Interviewer: The target is a biotin/lipoyl-containing protein from Pseudoramibacter alactolyticus, possibly just one domain: MRMGAFRDIPSVILQRHRRCGIAKQFGKEQSMKQINMPKYGATMEEGEVTKWLVKVGDKVEKGDPIAEIESEKLSNTLEALESGTVKELLVEEGGEAKVGDPIMILE

The starting binder is a nanobody, numbered sequentially like the target: QVQLQESGGGLVQAGGSLRLSCAASGSTSIIASMGWYRQAPGKQRELVAVIEGEKTTYADSVKGRFTISRDNAKNTVYLQMDSLRPEDTAVYYCNAELDPYLGFTYWGQGTQVTVSS

The predicted pose of the binder on its target:
Amino acid sequence: MRMGAFRDIPSVILQRHRRCGIAKQFGKEQSMKQINMPKYGATMEEGEVTKWLVKVGDKVEKGDPIAEIESEKLSNTLEALESGTVKELLVEEGGEAKVGDPIMILE
Amino acid sequence: QVQLQESGGGLVQAGGSLRLSCAASGSTSIIASMGWYRQAPGKQRELVAVIEGEKTTYADSVKGRFTISRDNAKNTVYLQMDSLRPEDTAVYYCNAELDPYLGFTYWGQGTQVTVSS
């Protein structure tokens, strides 16, 4: 479902903030890039990160594969849209996220 | 790539007004929406307002007091904040979300708003 308005900060990211200081990272001097669960099909509402192809600290370039994503109807390799250094993986392998929920932070 | 530059934060007395600006530069044609979020010390970041096309959405706590608007020619989004209260004190962050199929959000570095009584 494509929301007609963007939601509040996703419930998943709010719940995960209780684990560590991700909110402090958003206040740093440099801009942060947030990768969210993409919408691969018109009816896709959530996906599973079946495999991370990168780890925290890895430097990625635009076009690099970063994760394998599955939904009930399809699977795709997620590629980086921009270069950066992997700051945090917000979903464990095998974990699910709703479309639009954050799954990785690049810096 | 997209860069966001926030401005307009500062110190203001309760009941006063501020206008925040967020200028987007770079590959701005791929931006689907822009918005404002805020984070007070010890609190989780929360939505304040989002604009997508002509559609605006506001958090309940700011409805009637805050207005989000956009100048498409300047790729700049504004947050007019009126009737400010001490509980509006926070770091305000601009974001830009790309089309959901791309799954990508850019965040600004934040601008401090402090409302004193």
């Amino acid at each position: 479902m494509r929301m007609g308005a963007f939601r509040d900060i996703p419930s998943v990211i709010l719940q995960r903030h209780r684990r560590c200081g991700i909110a402090k990272q958003f206040g740093k001097e440099q801009s942060m890039k947030q990768i969210n669960m993409p919408k691969y099909g018109a009816t896709m509402e959530e996906g599973e990160v079946t495999k991370w192809l990168v780890k925290v600290g890895d430097k990625v370039e635009k076009g690099d594969p970063i994760a394998e994503i599955e939904s009930e109807k399809l699977s795709n390799t997620l590629e980086a849209l921009e270069s950066g250094t992997v700051k945090e993986l917000l979903v464990e392998e095998g974990g699910e996220a709703k479309v639009g929920d954050p799954i990785m932070i690049l810096e | 790539q997209v860069q966001l530059q926030e401005s307009g934060g500062g110190l203001v007395q309760a009941g006063g007004s501020l206008r925040l600006s967020c200028a987007a530069s770079g590959s701005t044609s791929i931006i689907a929406s822009m918005g404002w979020y805020r984070q007070a010390p010890g609190k989780q970041r929360e939505l304040v307002a989002v604009i997508e096309g002509e559609k605006t959405t506001y958090a309940d706590s700011v409805k009637g007091r805050f207005t989000i608007s956009r100048d498409n020619a300047k790729n700049t989004v504004y947050l007019q904040m009126d009737s400010l209260r001490p509980e509006d004190t926070a770091v305000y962050y601009c974001n830009a979300e790309l089309d959901p199929y791309l799954g990508f959000t850019y965040w600004g570095q934040g601008t401090q708003v402090t409302v004193s009584s």

Where does it sit?

Designer: Its CDR3 runs along the target's strand from Met32 to Asn36, reaching Lys39, Leu81 and Glu82 in nearby loops. Every structure and outcome here is a computational estimate, not a measurement. Each variant is compared with the parent, the best design so far.

Interviewer: What does aspartate in place of Glu97, in CDR3, do?

Designer: It is predicted to be advantageous, and this becomes the parent. Glutamate had no steady contact, while the shorter acid grazes the target's His17 in a shifted pose. So faint a contact hardly explains the gain.

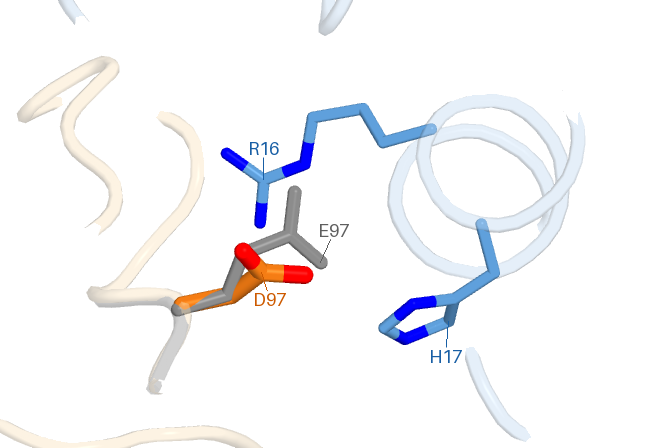
Aspartate (new, orange) in place of Glu97 (old, gray), with the target's Arg16 and His17 in blue. In every panel, a dashed line is a polar contact in that particular model; a bond that most other predictions lack is treated as absent in the text.

Interviewer: And leucine in place of Glu52, in CDR2?

Designer: That underperforms in silico. Glutamate had no lasting partner, and leucine only brushes the target's Ile9, Pro10 and Ile13 as the binder moves. Perhaps it buries too little to repay exposing a greasy side chain.

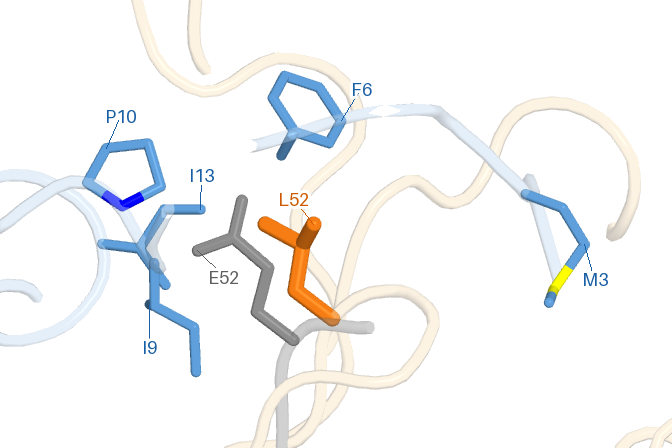
Leucine in place of Glu52, with target Ile9, Pro10 and Ile13.

Interviewer: What about tyrosine in place of Phe104, in CDR3?

Designer: The modelled interaction gets weaker. Phenylalanine rests against the target's Lys33, Ile35, Leu81 and Glu82. Tyrosine keeps Ile35 and Leu81 and hydrogen-bonds to Leu81's backbone, but the pose shifts and binder Trp107 loses its backbone bond to target Met32. Accommodating the hydroxyl may pull the strand pairing out of line.

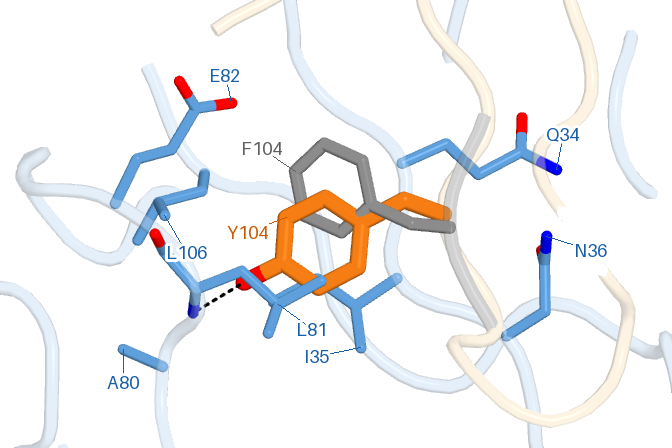
Tyrosine in place of Phe104, with target Ile35, Leu81 and Glu82.

Interviewer: Leucine in place of Gly53, in CDR2?

Designer: It is predicted to be tolerated, with no clear gain, so the parent stays. The pose moves, but neither residue steadily touches the target.

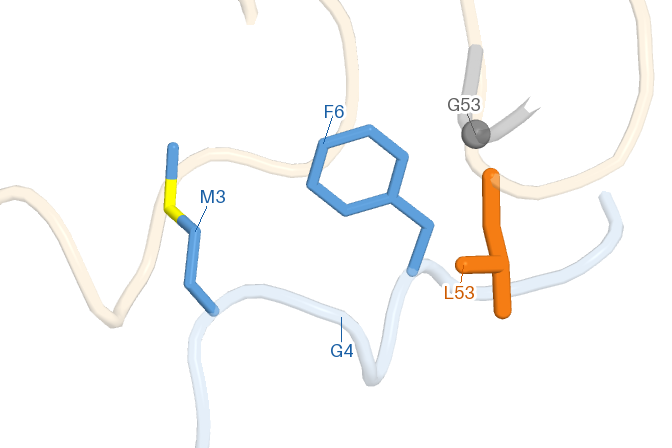
Leucine in place of Gly53, with target Met3, Gly4 and Phe6.

Interviewer: How does valine in place of Leu98, in CDR3, fare?

Designer: It is expected to hurt badly. Leucine's light touch on the target's Leu81 disappears. That seems too small a loss to explain the result, so leucine may also support the loop's shape.

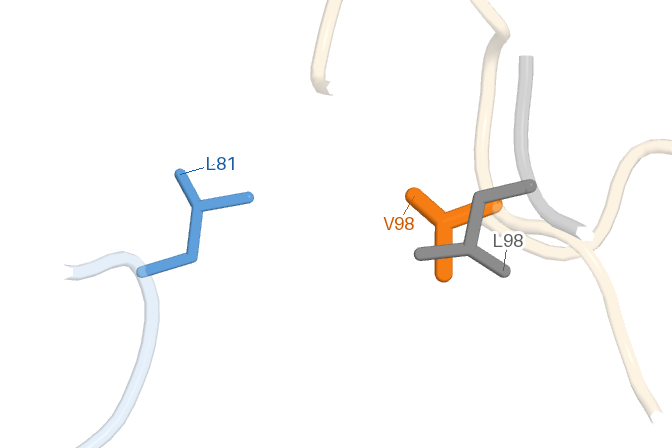
Valine in place of Leu98, with target Leu81.

Interviewer: Take aspartate in place of Ser33, in CDR1, with asparagine in place of Thr105, in CDR3.

Designer: The pair is predicted to destabilize the complex severely, and no reliable pose emerges. Serine had no steady contact, whereas threonine lay against the target's Gln34, paired with its backbone and hydrogen-bonded to Asn36. Either change could be responsible.

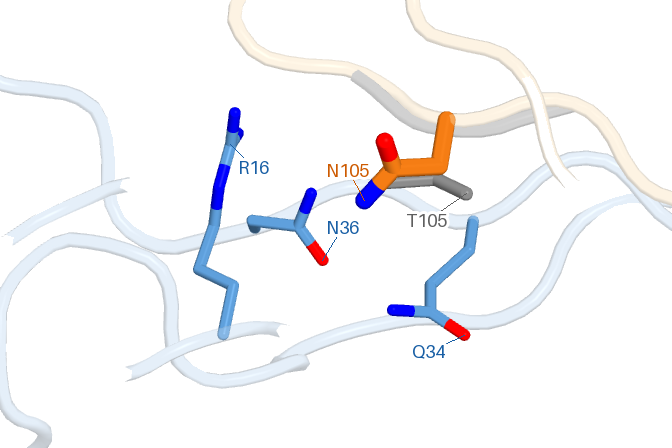
Asparagine in place of Thr105, overlaid on the parent's pose, with target Gln34 and Asn36.

Interviewer: Arginine in place of Ile51, in CDR2?

Designer: This one underperforms in silico. The pose shifts, but neither residue engages the target, so contacts offer no explanation. This position usually faces a nanobody's core, where a charge would fit poorly.

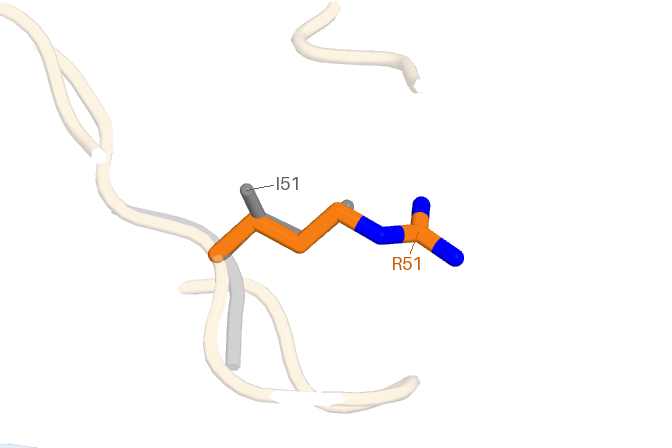
Arginine in place of Ile51, with no target residue close enough to show.

Interviewer: And arginine in place of Tyr101, in CDR3?

Designer: The modelled interaction gets stronger, and the change is carried forward. Tyrosine leaned on the target's Lys39 and Tyr40. Arginine just skims Pro38 and Lys39, and binder Leu102 stops packing against target Leu81. These thinner contacts don't account for the improvement.

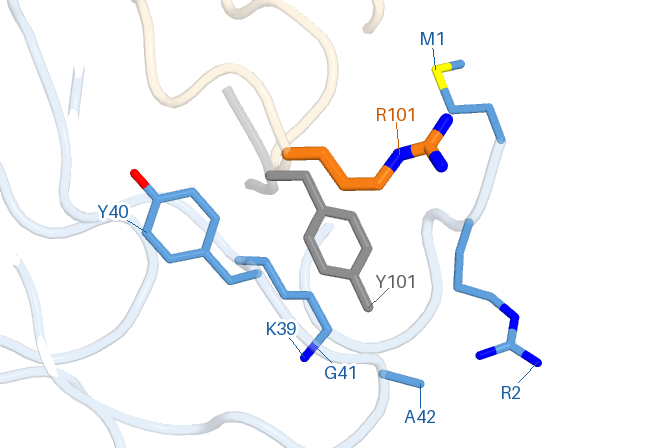
Arginine in place of Tyr101, with target Lys39 and Tyr40.

Interviewer: What happens with histidine in place of Phe104?

Designer: It is predicted to be very damaging, and the binder can no longer be placed with confidence. A smaller, polar ring is probably a poor partner for the target's Ile35 and Leu81. Together with the tyrosine result, this suggests a preference for a wholly nonpolar ring.

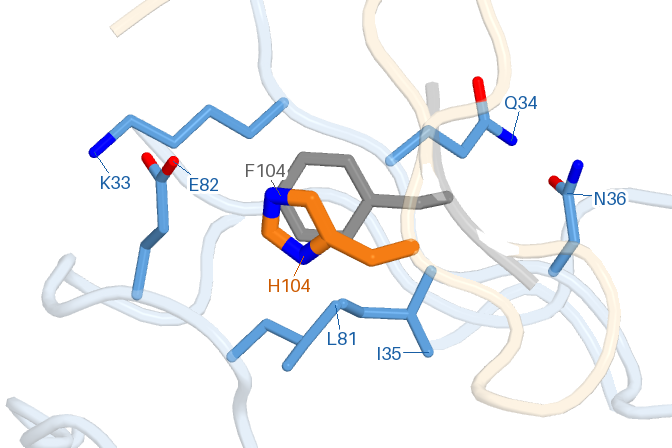
Histidine in place of Phe104, with target Lys33, Ile35, Leu81 and Glu82.

Interviewer: Aspartate in place of Tyr106, also in CDR3?

Designer: It underperforms by a wide margin in silico, leaving the pose uncertain. Tyrosine lies against the target's Lys33 and Glu82 and hydrogen-bonds to the latter. Aspartate lacks that broad surface, and its charge may repel Glu82.

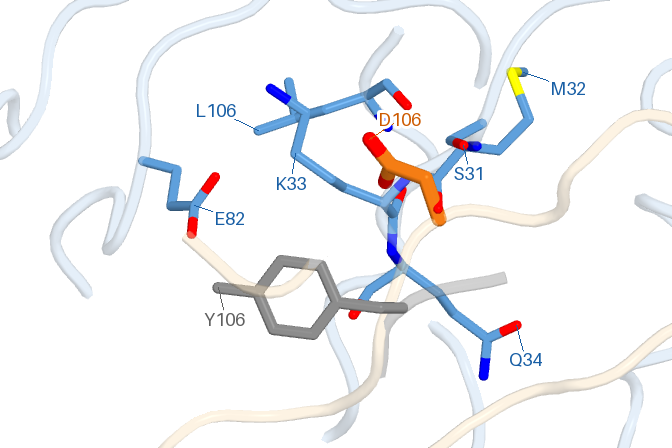
Aspartate in place of Tyr106, overlaid on the parent's pose, with target Lys33 and Glu82.

Interviewer: How about histidine in place of Arg101 with leucine in place of Tyr106?

Designer: Together they are expected to hurt. Histidine keeps arginine's glancing contacts and adds the target's Tyr40. Leucine only grazes Ser31, Met32 and Lys33, giving up tyrosine's hold on Glu82. In the shifted pose, binder Val2, Pro100 and Leu102 gain contacts with target Glu82, Lys39 and Leu81, respectively. Losing tyrosine plausibly outweighs those, though neither change is isolated.

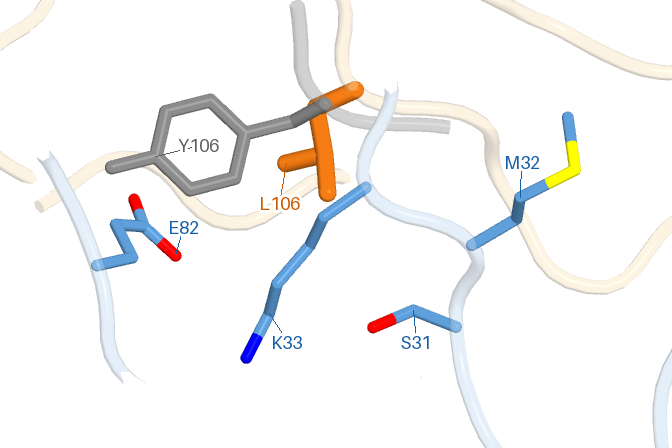
Leucine in place of Tyr106, with target Ser31, Met32, Lys33 and Glu82.

Interviewer: Isoleucine in place of Leu98 with threonine in place of Gly103, both in CDR3?

Designer: The modelled interaction gets much weaker. Isoleucine meets the target's Glu82 instead of Leu81. Threonine keeps glycine's backbone bond to Asn36 and adds packing against Pro38 and Leu81. The binder shifts, and its Asp99 and Leu102 gain contacts, but its Pro100 loses a backbone bond to target Lys39. Either branched side chain might distort the loop.

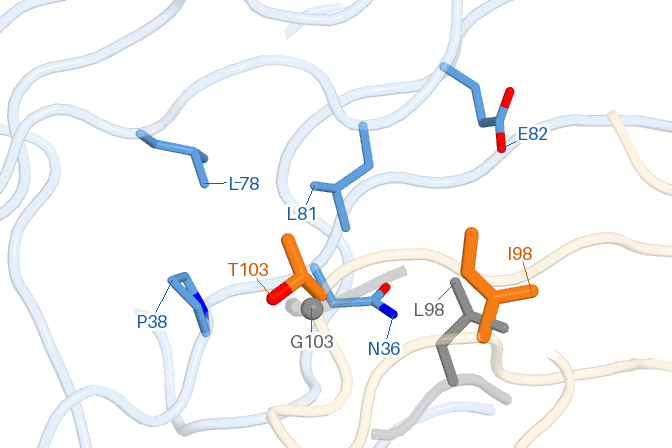
Isoleucine in place of Leu98 and threonine in place of Gly103, with target Asn36, Pro38, Leu81 and Glu82.

Interviewer: Glycine in place of Thr105?

Designer: That is predicted to destabilize the complex greatly, with no dependable pose. Glycine removes the side chain that met the target's Gln34 and Asn36, and its flexibility may loosen the strand pairing.

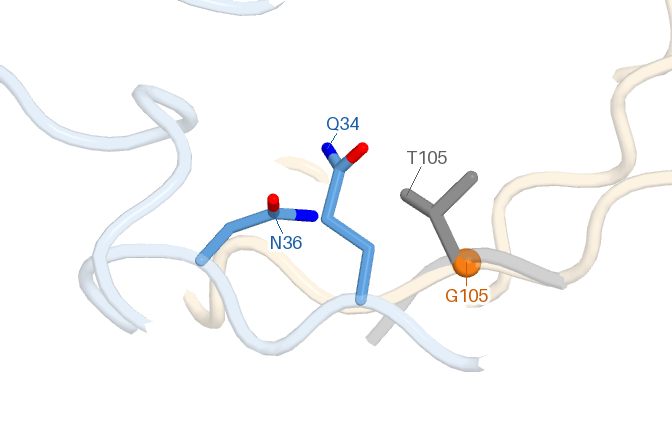
Glycine in place of Thr105, overlaid on the parent's pose, with target Gln34 and Asn36.

Interviewer: And valine in place of Thr105?

Designer: It too is predicted to be highly damaging, and the placement is again unresolved. Valine has threonine's shape without its hydroxyl, which points to the hydrogen bond with the target's Asn36. Asparagine is also polar, but differs in shape and reach.

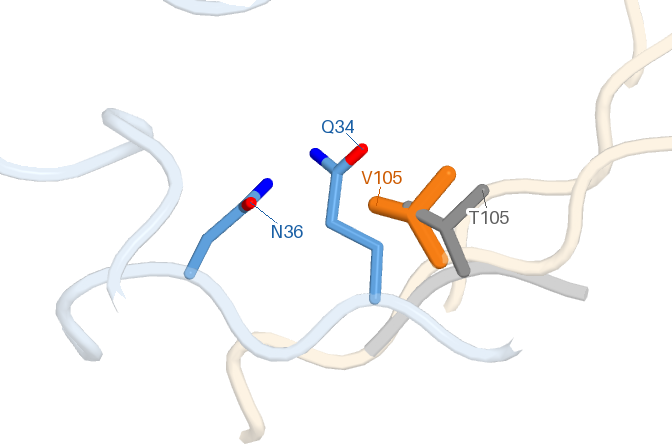
Valine in place of Thr105, with target Gln34 and Asn36.

Interviewer: What about tryptophan in place of Ser33?

Designer: It is expected to hurt a great deal, and no trustworthy pose is found. Serine had no steady contact to lose, so the cause is unclear, though the large ring may crowd its surroundings.

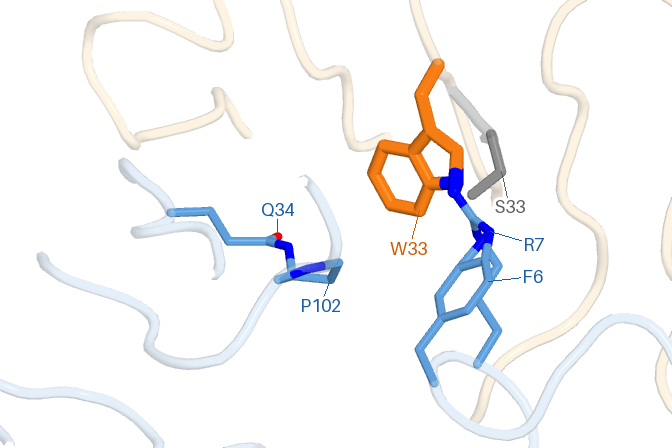
Tryptophan in place of Ser33, with target Phe6, Arg7 and Gln34.

Interviewer: Threonine in place of Asp97 with phenylalanine in place of Gly103?

Designer: The combination heavily underperforms in silico and yields no convincing arrangement. Aspartate has no steady contact in this parent, while glycine pairs with the backbone of the target's Asn36. A ring there might obstruct the pairing, but removing the acid could also matter.

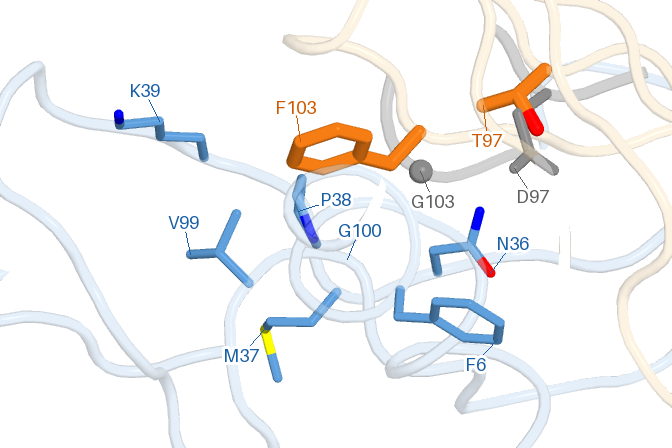
Threonine in place of Asp97 and phenylalanine in place of Gly103, with target Asn36, Pro38 and Lys39.

Interviewer: Leucine in place of Thr57, in CDR2, with glutamate in place of Asp97?

Designer: This variant outperforms the parent in silico, and both changes are kept. Neither old residue had a steady partner. Now leucine nestles against the target's His17 and Arg18, while glutamate lies on Ile13 and forms a salt bridge with Arg16. As the pose shifts, binder Ser33 reaches target Ile13, and binder Tyr37 reaches Gly21 and Ile22. Aspartate was favored earlier, so glutamate's longer reach may pay off only in this pose. The credit can't be divided.

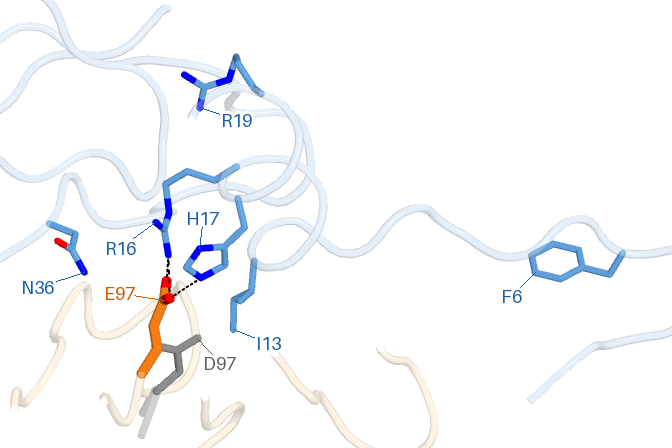
Glutamate in place of Asp97, with target Ile13, Arg16 and His17.

Interviewer: Which design comes out best overall?

Designer: That one, with a confidently modelled interface and binding predicted to be far better than at the start. With Glu97 restored, it differs only by Leu57 and Arg101: QVQLQESGGGLVQAGGSLRLSCAASGSTSIIASMGWYRQAPGKQRELVAVIEGEKTLYADSVKGRFTISRDNAKNTVYLQMDSLRPEDTAVYYCNAELDPRLGFTYWGQGTQVTVSS

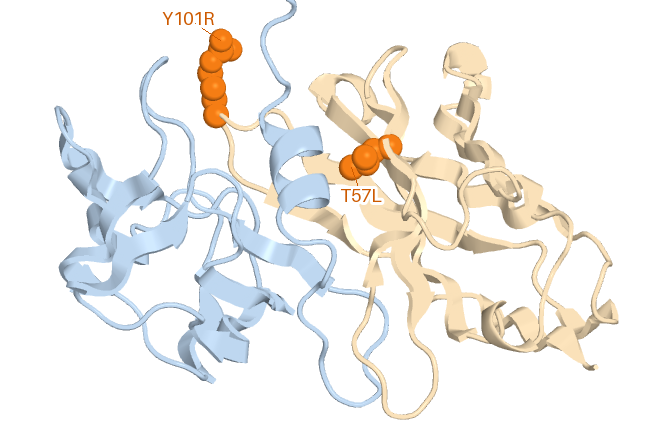
The final complex, target pale blue and binder pale orange, with side chains that differ from the start as orange spheres.

Interviewer: So what does this target want from a binder?

Designer: The predictions favor a binder whose residues 103, 105 and 107 pair backbone to backbone with the target's Asn36, Gln34 and Met32. Along that stretch they favor Phe104's nonpolar ring against target Ile35 and Leu81, Thr105's hydroxyl for Asn36, and Tyr106's ring and hydroxyl for Glu82. Leu98 is best kept, and probably Gly103, while arginine is preferred to tyrosine at 101 for unclear reasons.

They also favor covering the target's helix around Ile13 to Arg18, with the binder's nonpolar Leu57 and acidic Glu97 together. They argue against polar rings at 104, losing the hydroxyl at 105, an acid at 106, bulk at 33, a charge at 51 and leucine at 52, and against adding contacts at the expense of backbone pairing.